Client: One leucine on my target sits where side chains from two helices of my 84-residue minibinder converge. The target is Cmr5, a CRISPR type III-B/RAMP module-associated protein from the Terrabacteria group.

Target sequence: MASRQRTLEQERGNHAWQKVSDIQDKSFRTEYRALVRKLPSHIMLTGLGQTLAFLQAKAGSGSNEHHALERHLSEWVVQELTGKALKESGYSSLLLWILNAQRTTDDYRRATSETLAYVAWLKRFAEALIPENSL

Starting binder: SDDAEEQLRLAVRLIVKAAQHARETEDEDEAKAYRRVVGEIIRALKNVSREELREFLREIAEDYGVEIDFSDEEIDRYMRAFDS

Co-folded model of the target and the binder:
Amino acid sequence: MASRQRTLEQERGNHAWQKVSDIQDKSFRTEYRALVRKLPSHIMLTGLGQTLAFLQAKAGSGSNEHHALERHLSEWVVQELTGKALKESGYSSLLLWILNAQRTTDDYRRATSETLAYVAWLKRFAEALIPENSL
Amino acid sequence: SDDAEEQLRLAVRLIVKAAQHARETEDEDEAKAYRRVVGEIIRALKNVSREELREFLREIAEDYGVEIDFSDEEIDRYMRAFDS
Repeated sequence: MASRQRTLEQERGNHAWQKVSDIQDKSFRTEYRALVRKLPSHIMLTGLGQTLAFLQAKAGSGSNEHHALERHLSEWVVQELTGKALKESGYSSLLLWILNAQRTTDDYRRATSETLAYVAWLKRFAEALIPENSL
Repeated sequence: SDDAEEQLRLAVRLIVKAAQHARETEDEDEAKAYRRVVGEIIRALKNVSREELREFLREIAEDYGVEIDFSDEEIDRYMRAFDS
């Protein structure tokens, strides 16, 4: 019988595919590809919290690769950690979820692990679907 | 508890680093965005007094060598940046 772990991996991959497919039509698609490729190193060097704050700051109020990636991470990871869609979770972002006073250090580690697993799929699909030079 | 303090320290570290970026960048839109992030984090803190928050901010800013004053007025200014 298929395990819960196999189902999770399928859902993670499906979500990432859908998000990268949406990016293919955006003017910032090549910037998104470059950003998602750098994100794992940024997380490992500065931690999840600083990485999320960086994305929010660079997003500003604009429609850009930083905003898109921040939304992709928040939508998937908060849903996985809480069992509720982001909008229904009581949190507007993954950053606010990890900062809630009731989070533990184990919660932070789980959020980091899930973010890295999801980004691995985003990176894989971005490399497959978005050419490095798309002129 | 130990976890609660660790969470507060995490939040304060993010505040100090974001405030530093807001000061250092020459891009005013980016500076405003970092100030809004600082305000967002401060607004999200629960069960911490303003005095306790200032104490942690001072300690951690010193640890990073960051010369930013986190007076009550500055904290209020960050929170207003988020509200706008």

Consultant: That is the target's Leu99, which meets the binder's Leu10 and Leu14 from the first helix and Ile41 from the second. All the structures and binding effects we discuss are computed, not measured.

Client: The first step puts aspartate in place of Glu6 and leucine in place of Lys17, both in the binder's first helix. What happens?

Consultant: The pair is predicted to bind worse, so the starting design stays. Glu6 rests against the target's Thr105, which the shorter aspartate hardly reaches. Position 17 only grazes the target's Gln50 with either side chain. This step cannot separate the two effects.

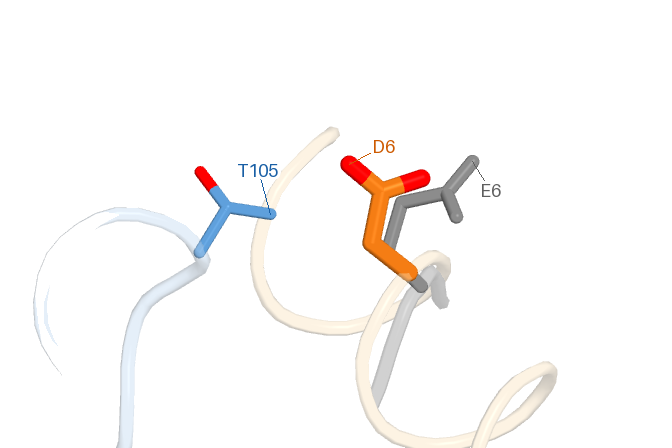
Aspartate in place of Glu6 beside Thr105, with the old side chain gray, the new one orange and the target's residue blue. The close-ups each come from a single predicted structure, whose polar contacts are dashed; the description keeps to bonds found in a majority of the models.

Client: What about phenylalanine in place of Gln7?

Consultant: Predicted binding is far weaker. Gln7 hydrogen-bonds to the target's backbone at Ile98 and lies against its Arg103. The variant has no reliable pose, but a bulky ring unable to make that bond is a plausible cause.

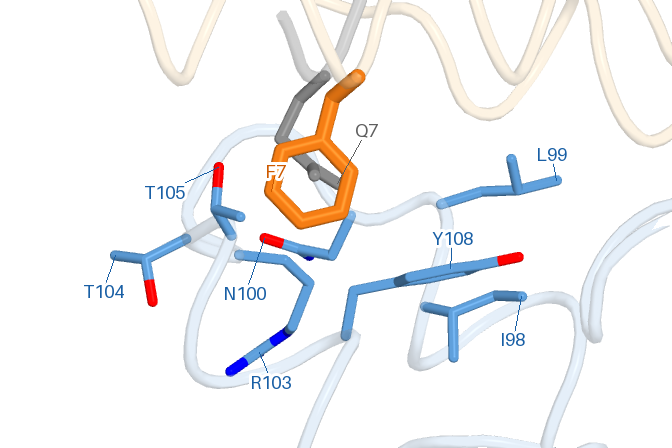
Phenylalanine in place of Gln7, near the target's Ile98, Leu99 and Arg103.

Client: And methionine in place of Leu14?

Consultant: It scores far below the starting design. Leu14 fits against the target's Gly49, Gln50 and Leu99, whereas with methionine the binder's placement becomes uncertain. Both side chains are hydrophobic, so shape probably matters here, with a compact, branched one preferred.

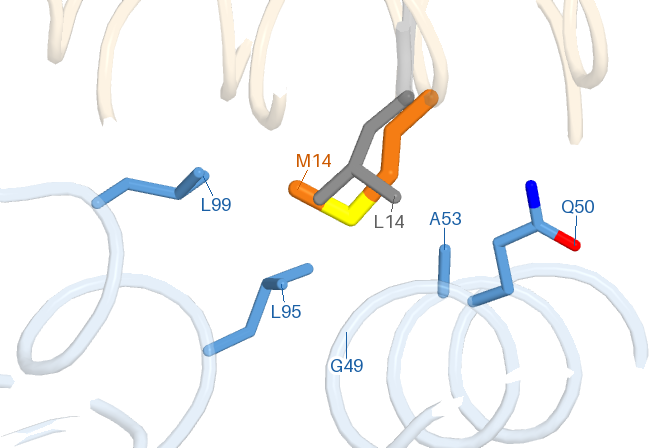
Methionine in place of Leu14, among the target's Gly49, Gln50 and Leu99.

Client: In the second helix, how does tryptophan in place of Tyr34 fare?

Consultant: It is predicted to bind far better and becomes the best design so far, on which the next swaps build. Tyrosine leans only on the target's Ala57, while tryptophan covers Ala53 and Phe54 too. The small alanines likely leave an open, nonpolar surface that suits a broader ring.

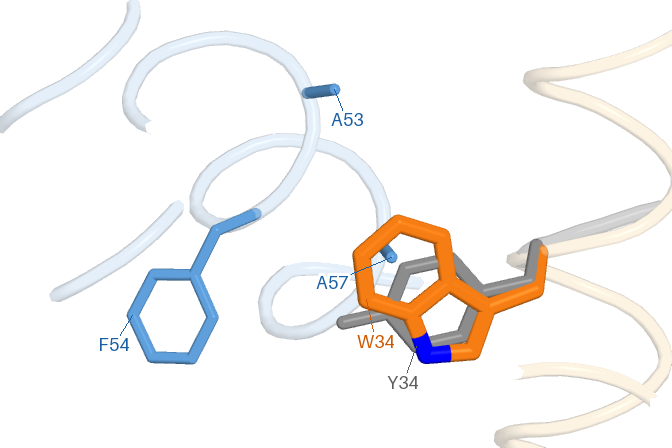
Tryptophan in place of Tyr34, with the target's Ala53, Phe54 and Ala57.

Client: What does aspartate in place of Gln7 do?

Consultant: Predicted binding is much weaker, with no dependable pose. Aspartate is shorter than glutamine and lacks its hydrogen-bond donor, so it probably cannot keep the link to the target's Ile98 backbone.

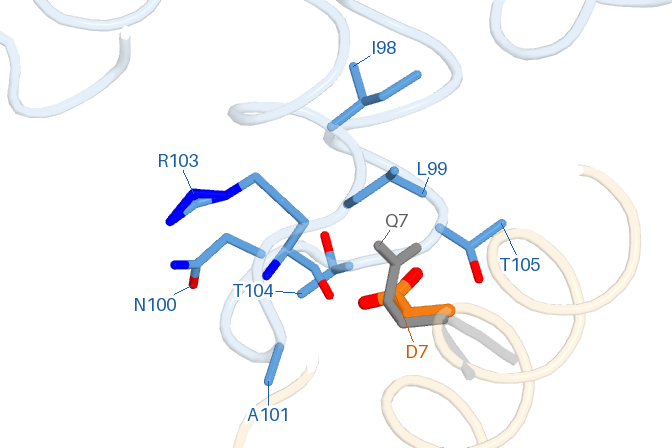
Aspartate in place of Gln7, laid onto the earlier design's pose near the target's Ile98 and Arg103.

Client: And methionine in place of Glu40, in the second helix?

Consultant: That scores below the best design so far. Glu40 hydrogen-bonds to the target's Gln56 and rests on its Leu96. Methionine touches both and adds Leu95, but the extra packing apparently does not repay the lost bond.

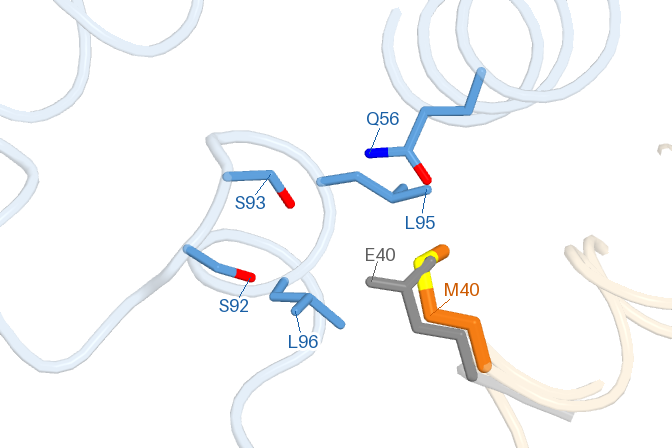
Methionine in place of Glu40, beside the target's Gln56, Leu95 and Leu96.

Client: What about serine in place of Asp3, in the binder's opening loop?

Consultant: Predicted binding is about the same, and the swap is not kept. Asp3 contacts the target's Thr104 and hydrogen-bonds to Thr105, while serine bonds to the Arg103 backbone. The binder's Glu6 picks up a bond to Thr105, and Gln7 reaches the target's Ala101. It looks like an even trade.

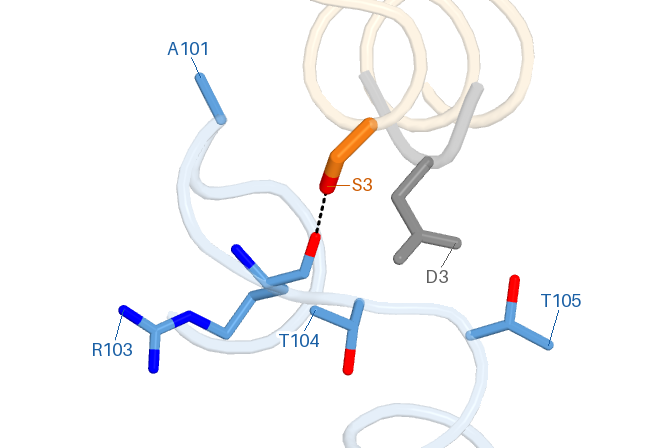
Serine in place of Asp3, near the target's Arg103, Thr104 and Thr105.

Client: How about glutamine in place of Leu14?

Consultant: It is predicted to bind far worse. Glutamine still meets the target's Gly49 and Leu99 and hydrogen-bonds to the backbone of Gln50, a residue the binder's Lys17 now leans on. However, the salt bridge from the binder's Glu30 to the target's Lys58 disappears. That loss, or the cost of burying a polar amide, may outweigh the gains.

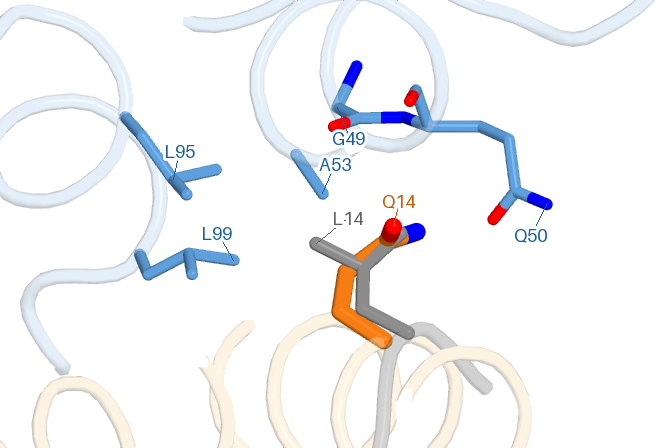
Glutamine in place of Leu14, with the target's Gly49, Gln50 and Leu99.

Client: The next step combines phenylalanine in place of Leu10 with proline in place of Ala44. What results?

Consultant: It scores far below the best design so far, with no trustworthy pose. Leu10 nestles against the target's Leu99 and Tyr108, while Ala44 only brushes its Leu96. The ring might crowd its site, or proline might distort the second helix; either could be responsible.

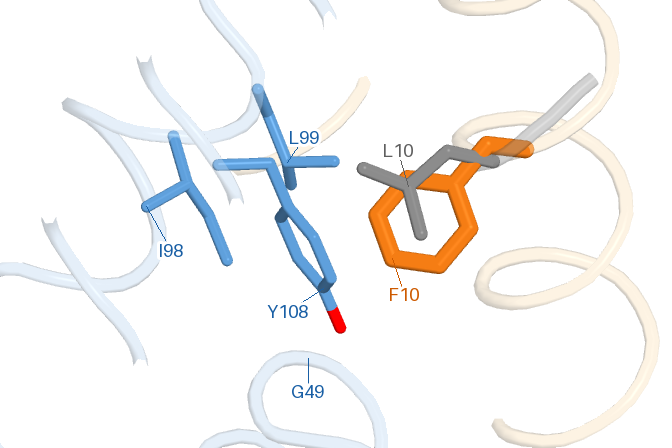
Phenylalanine in place of Leu10, near the target's Leu99 and Tyr108.

Client: And tryptophan in place of Ala33?

Consultant: Predicted binding is far weaker. Ala33, on the second helix, sits against the target's Ala57. The variant cannot be placed with confidence, which suggests too little room for so large a ring.

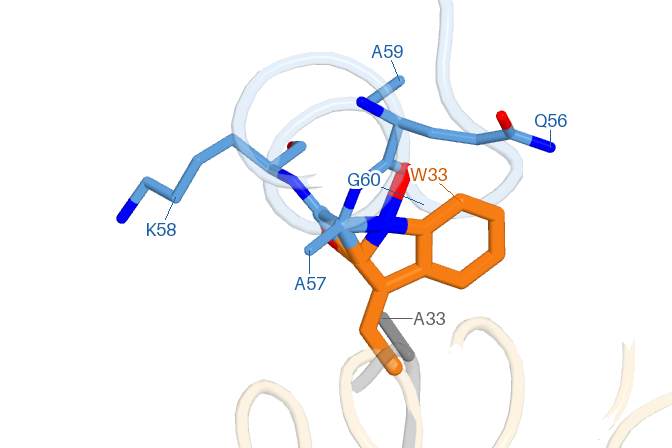
Tryptophan in place of Ala33, beside the target's Gln56, Ala57 and Lys58.

Client: What if phenylalanine in place of Leu10 comes with threonine in place of Ile41?

Consultant: That pair is predicted to bind far worse, and its pose is unresolved. Both original residues press on the target's Leu99, and threonine offers it less hydrophobic surface. Phenylalanine is now suspect twice, though neither step isolates it.

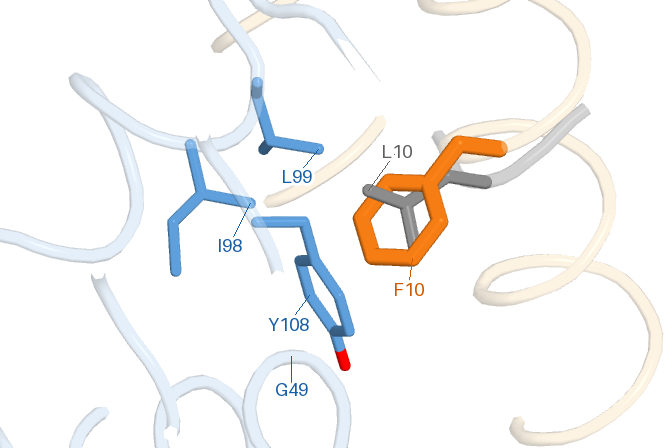
Phenylalanine in place of Leu10, with the target's Gly49, Ile98, Leu99 and Tyr108.

Client: How about arginine in place of Gln7, together with glycine in place of Lys17?

Consultant: Predicted binding is weaker. Arginine lies along the target's Ala101 and Arg103 and bonds to the backbone at Arg103 instead of Ile98. Glycine gives up lysine's faint contact with the target's Gln50. This step alone cannot apportion the loss.

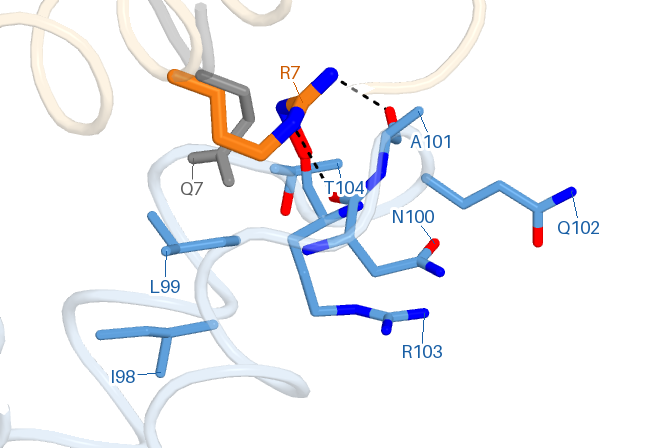
Arginine in place of Gln7, near the target's Ile98, Ala101 and Arg103.

Client: And glutamine in place of Glu6?

Consultant: It scores about level with the best design so far, so Glu6 stays. Glutamine turns a glancing contact with the target's Thr105 into a hydrogen bond, and the binder's Gln7 gains contact with Ala101, without evident benefit. The charge at position 6 seems dispensable.

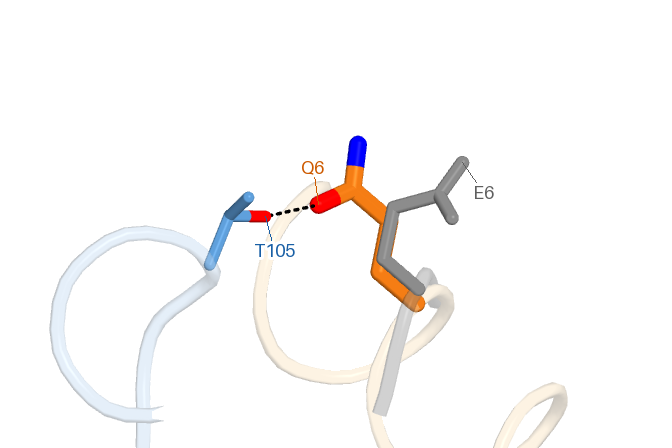
Glutamine in place of Glu6, beside the target's Thr105.

Client: What does glycine in place of Lys17 do alone?

Consultant: It is predicted to bind far worse. Lysine only skims the target's Gln50 and glycine has no lasting contact, so the contacts do not explain a drop this large. Flexible glycine may destabilize the first helix. The milder loss alongside Arg7 suggests that arginine partly compensates in that pairing.

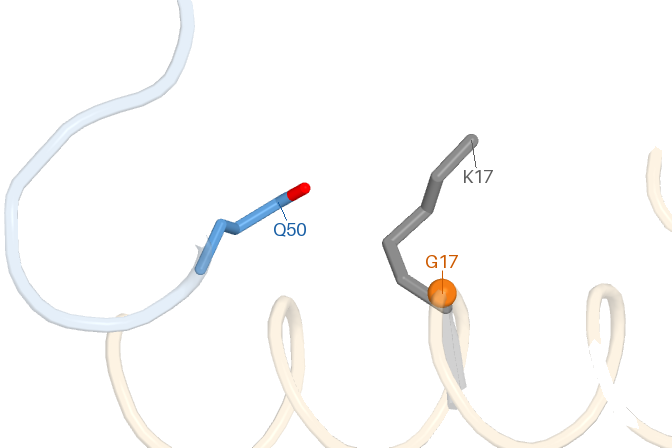
Glycine in place of Lys17, beside the target's Gln50.

Client: What about alanine in place of Glu30, in the second helix?

Consultant: Predicted binding is much weaker, and no reliable pose emerges. Alanine cannot form glutamate's salt bridge with the target's Lys58, a charge pair that probably helps position this helix.

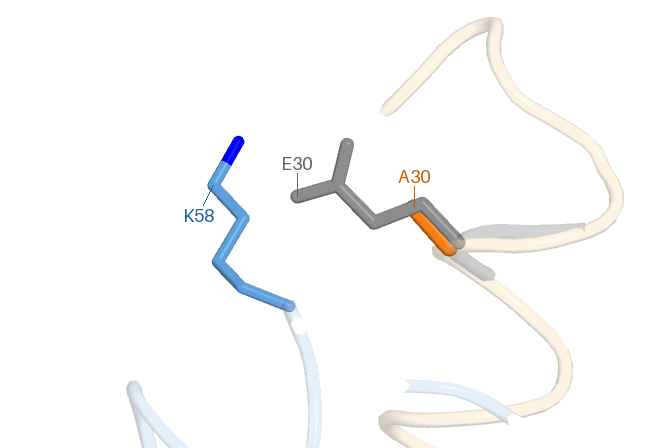
Alanine in place of Glu30, laid onto the earlier design's pose by the target's Lys58.

Client: And phenylalanine in place of Val37?

Consultant: That swap scores far below the best design so far. Valine fits against Ala53, Gln56 and Ala57 on a target helix. The variant's pose is uncertain, but the ring likely wedges the facing helices apart.

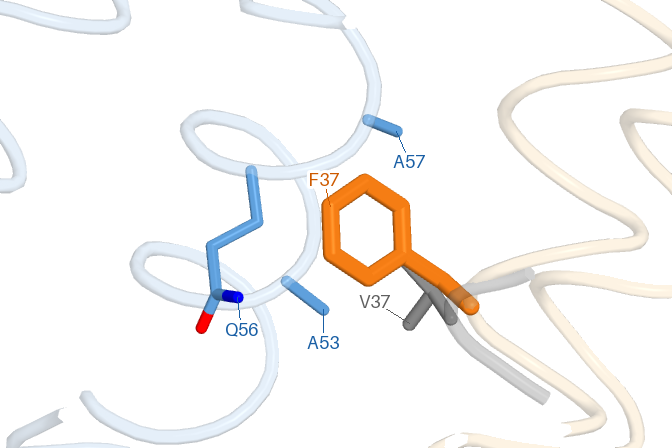
Phenylalanine in place of Val37, with the target's Ala53, Gln56 and Ala57.

Client: How does tyrosine in place of Asp3 fare?

Consultant: It is predicted to bind better, and joins Trp34 in the best design so far. Where aspartate meets the target's Thr104 and Thr105, tyrosine lies against Asn100 and Ala101 and hydrogen-bonds to the Leu99 backbone. The binder's Lys17 also settles onto the target's Gln50. Tyrosine's long reach, combining a ring with a hydroxyl, plausibly explains the gain.

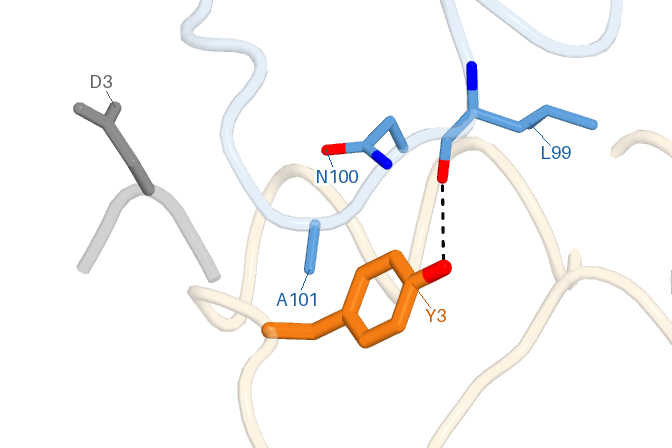
Tyrosine in place of Asp3, with the old binder laid onto the new pose near the target's Leu99, Asn100 and Ala101.

Client: What about isoleucine in place of Leu14, plus glycine in place of Ala33?

Consultant: Predicted binding is stronger, and both swaps carry forward. Isoleucine keeps the target's Gly49 and Leu99 but lets go of Gln50, while glycine scarcely meets Ala57. Elsewhere, the binder's Ala11, Glu30 and Ile41 gain packing against the target's Leu99, Lys58 and Leu95, respectively. The helices may seat more closely, though neither swap can take the credit alone.

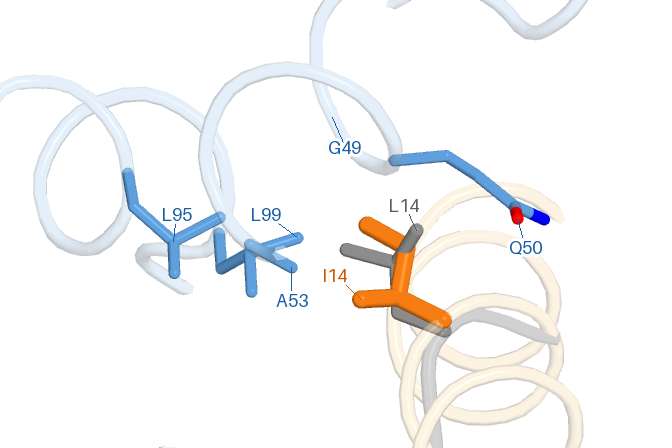
Isoleucine in place of Leu14, among the target's Gly49, Gln50, Leu95 and Leu99.

Client: And glycine in place of Glu30?

Consultant: It is predicted to bind far worse, with no convincing pose. Glycine has no side chain to lie against the target's Lys58 or pair with its charge. Since helix-friendly alanine also fares badly, the lost salt bridge is the likelier cause than flexibility alone.

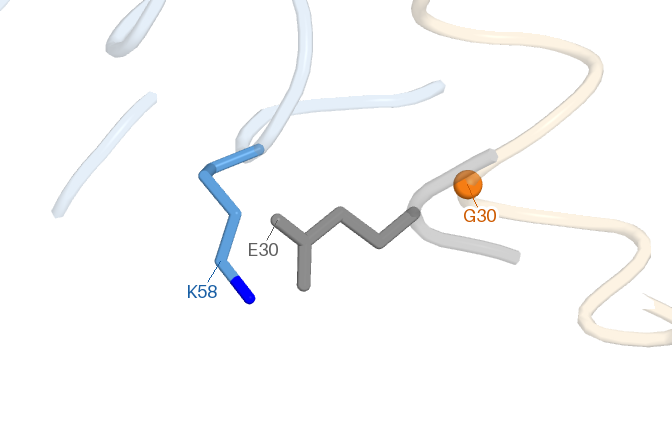
Glycine in place of Glu30, beside the target's Lys58.

Client: Which design comes out best overall?

Consultant: The one carrying Tyr3, Ile14, Gly33 and Trp34. It is predicted to bind far better than the start, with a confidently modelled interface.

Final binder: SDYAEEQLRLAVRIIVKAAQHARETEDEDEAKGWRRVVGEIIRALKNVSREELREFLREIAEDYGVEIDFSDEEIDRYMRAFDS

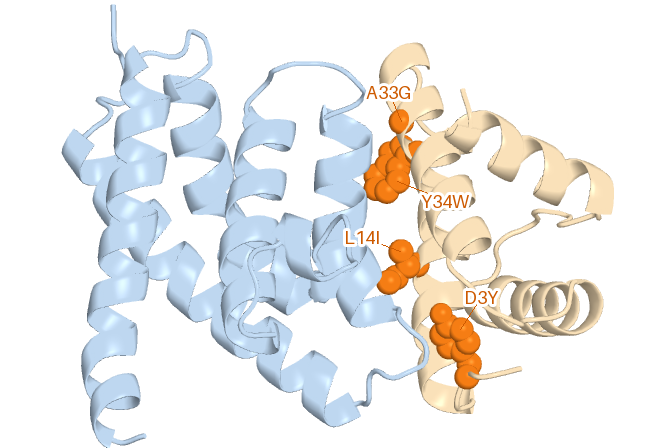
The whole final complex, with the target pale blue, the binder pale orange and the side chains that differ from the start as orange spheres.

Client: So what does this target want from a binder?

Consultant: The predictions favor compact, nonpolar side chains around the target's Leu99, supplied by the binder's Leu10, Ala11, Ile14 and Ile41. Facing the target's Ala53 to Ala57 stretch, they favor a broad aromatic ring at binder position 34, a tiny residue at 33 and a modest valine at 37.

Around that core, they favor polar groups with enough reach: the binder's Glu30 for the target's Lys58, Glu40 for its Gln56, and Gln7 and Tyr3 for its backbone from Ile98 to Asn100. Position 6 accepts glutamate or glutamine.

On the binder, they argue against large rings at 7, 33 or 37, aspartate at 7, methionine or glutamine at 14, glycine at 17, methionine at 40, and removing the acidic side chain at 30. Phenylalanine at 10, threonine at 41 and proline at 44 also look risky, though that evidence comes only from paired swaps.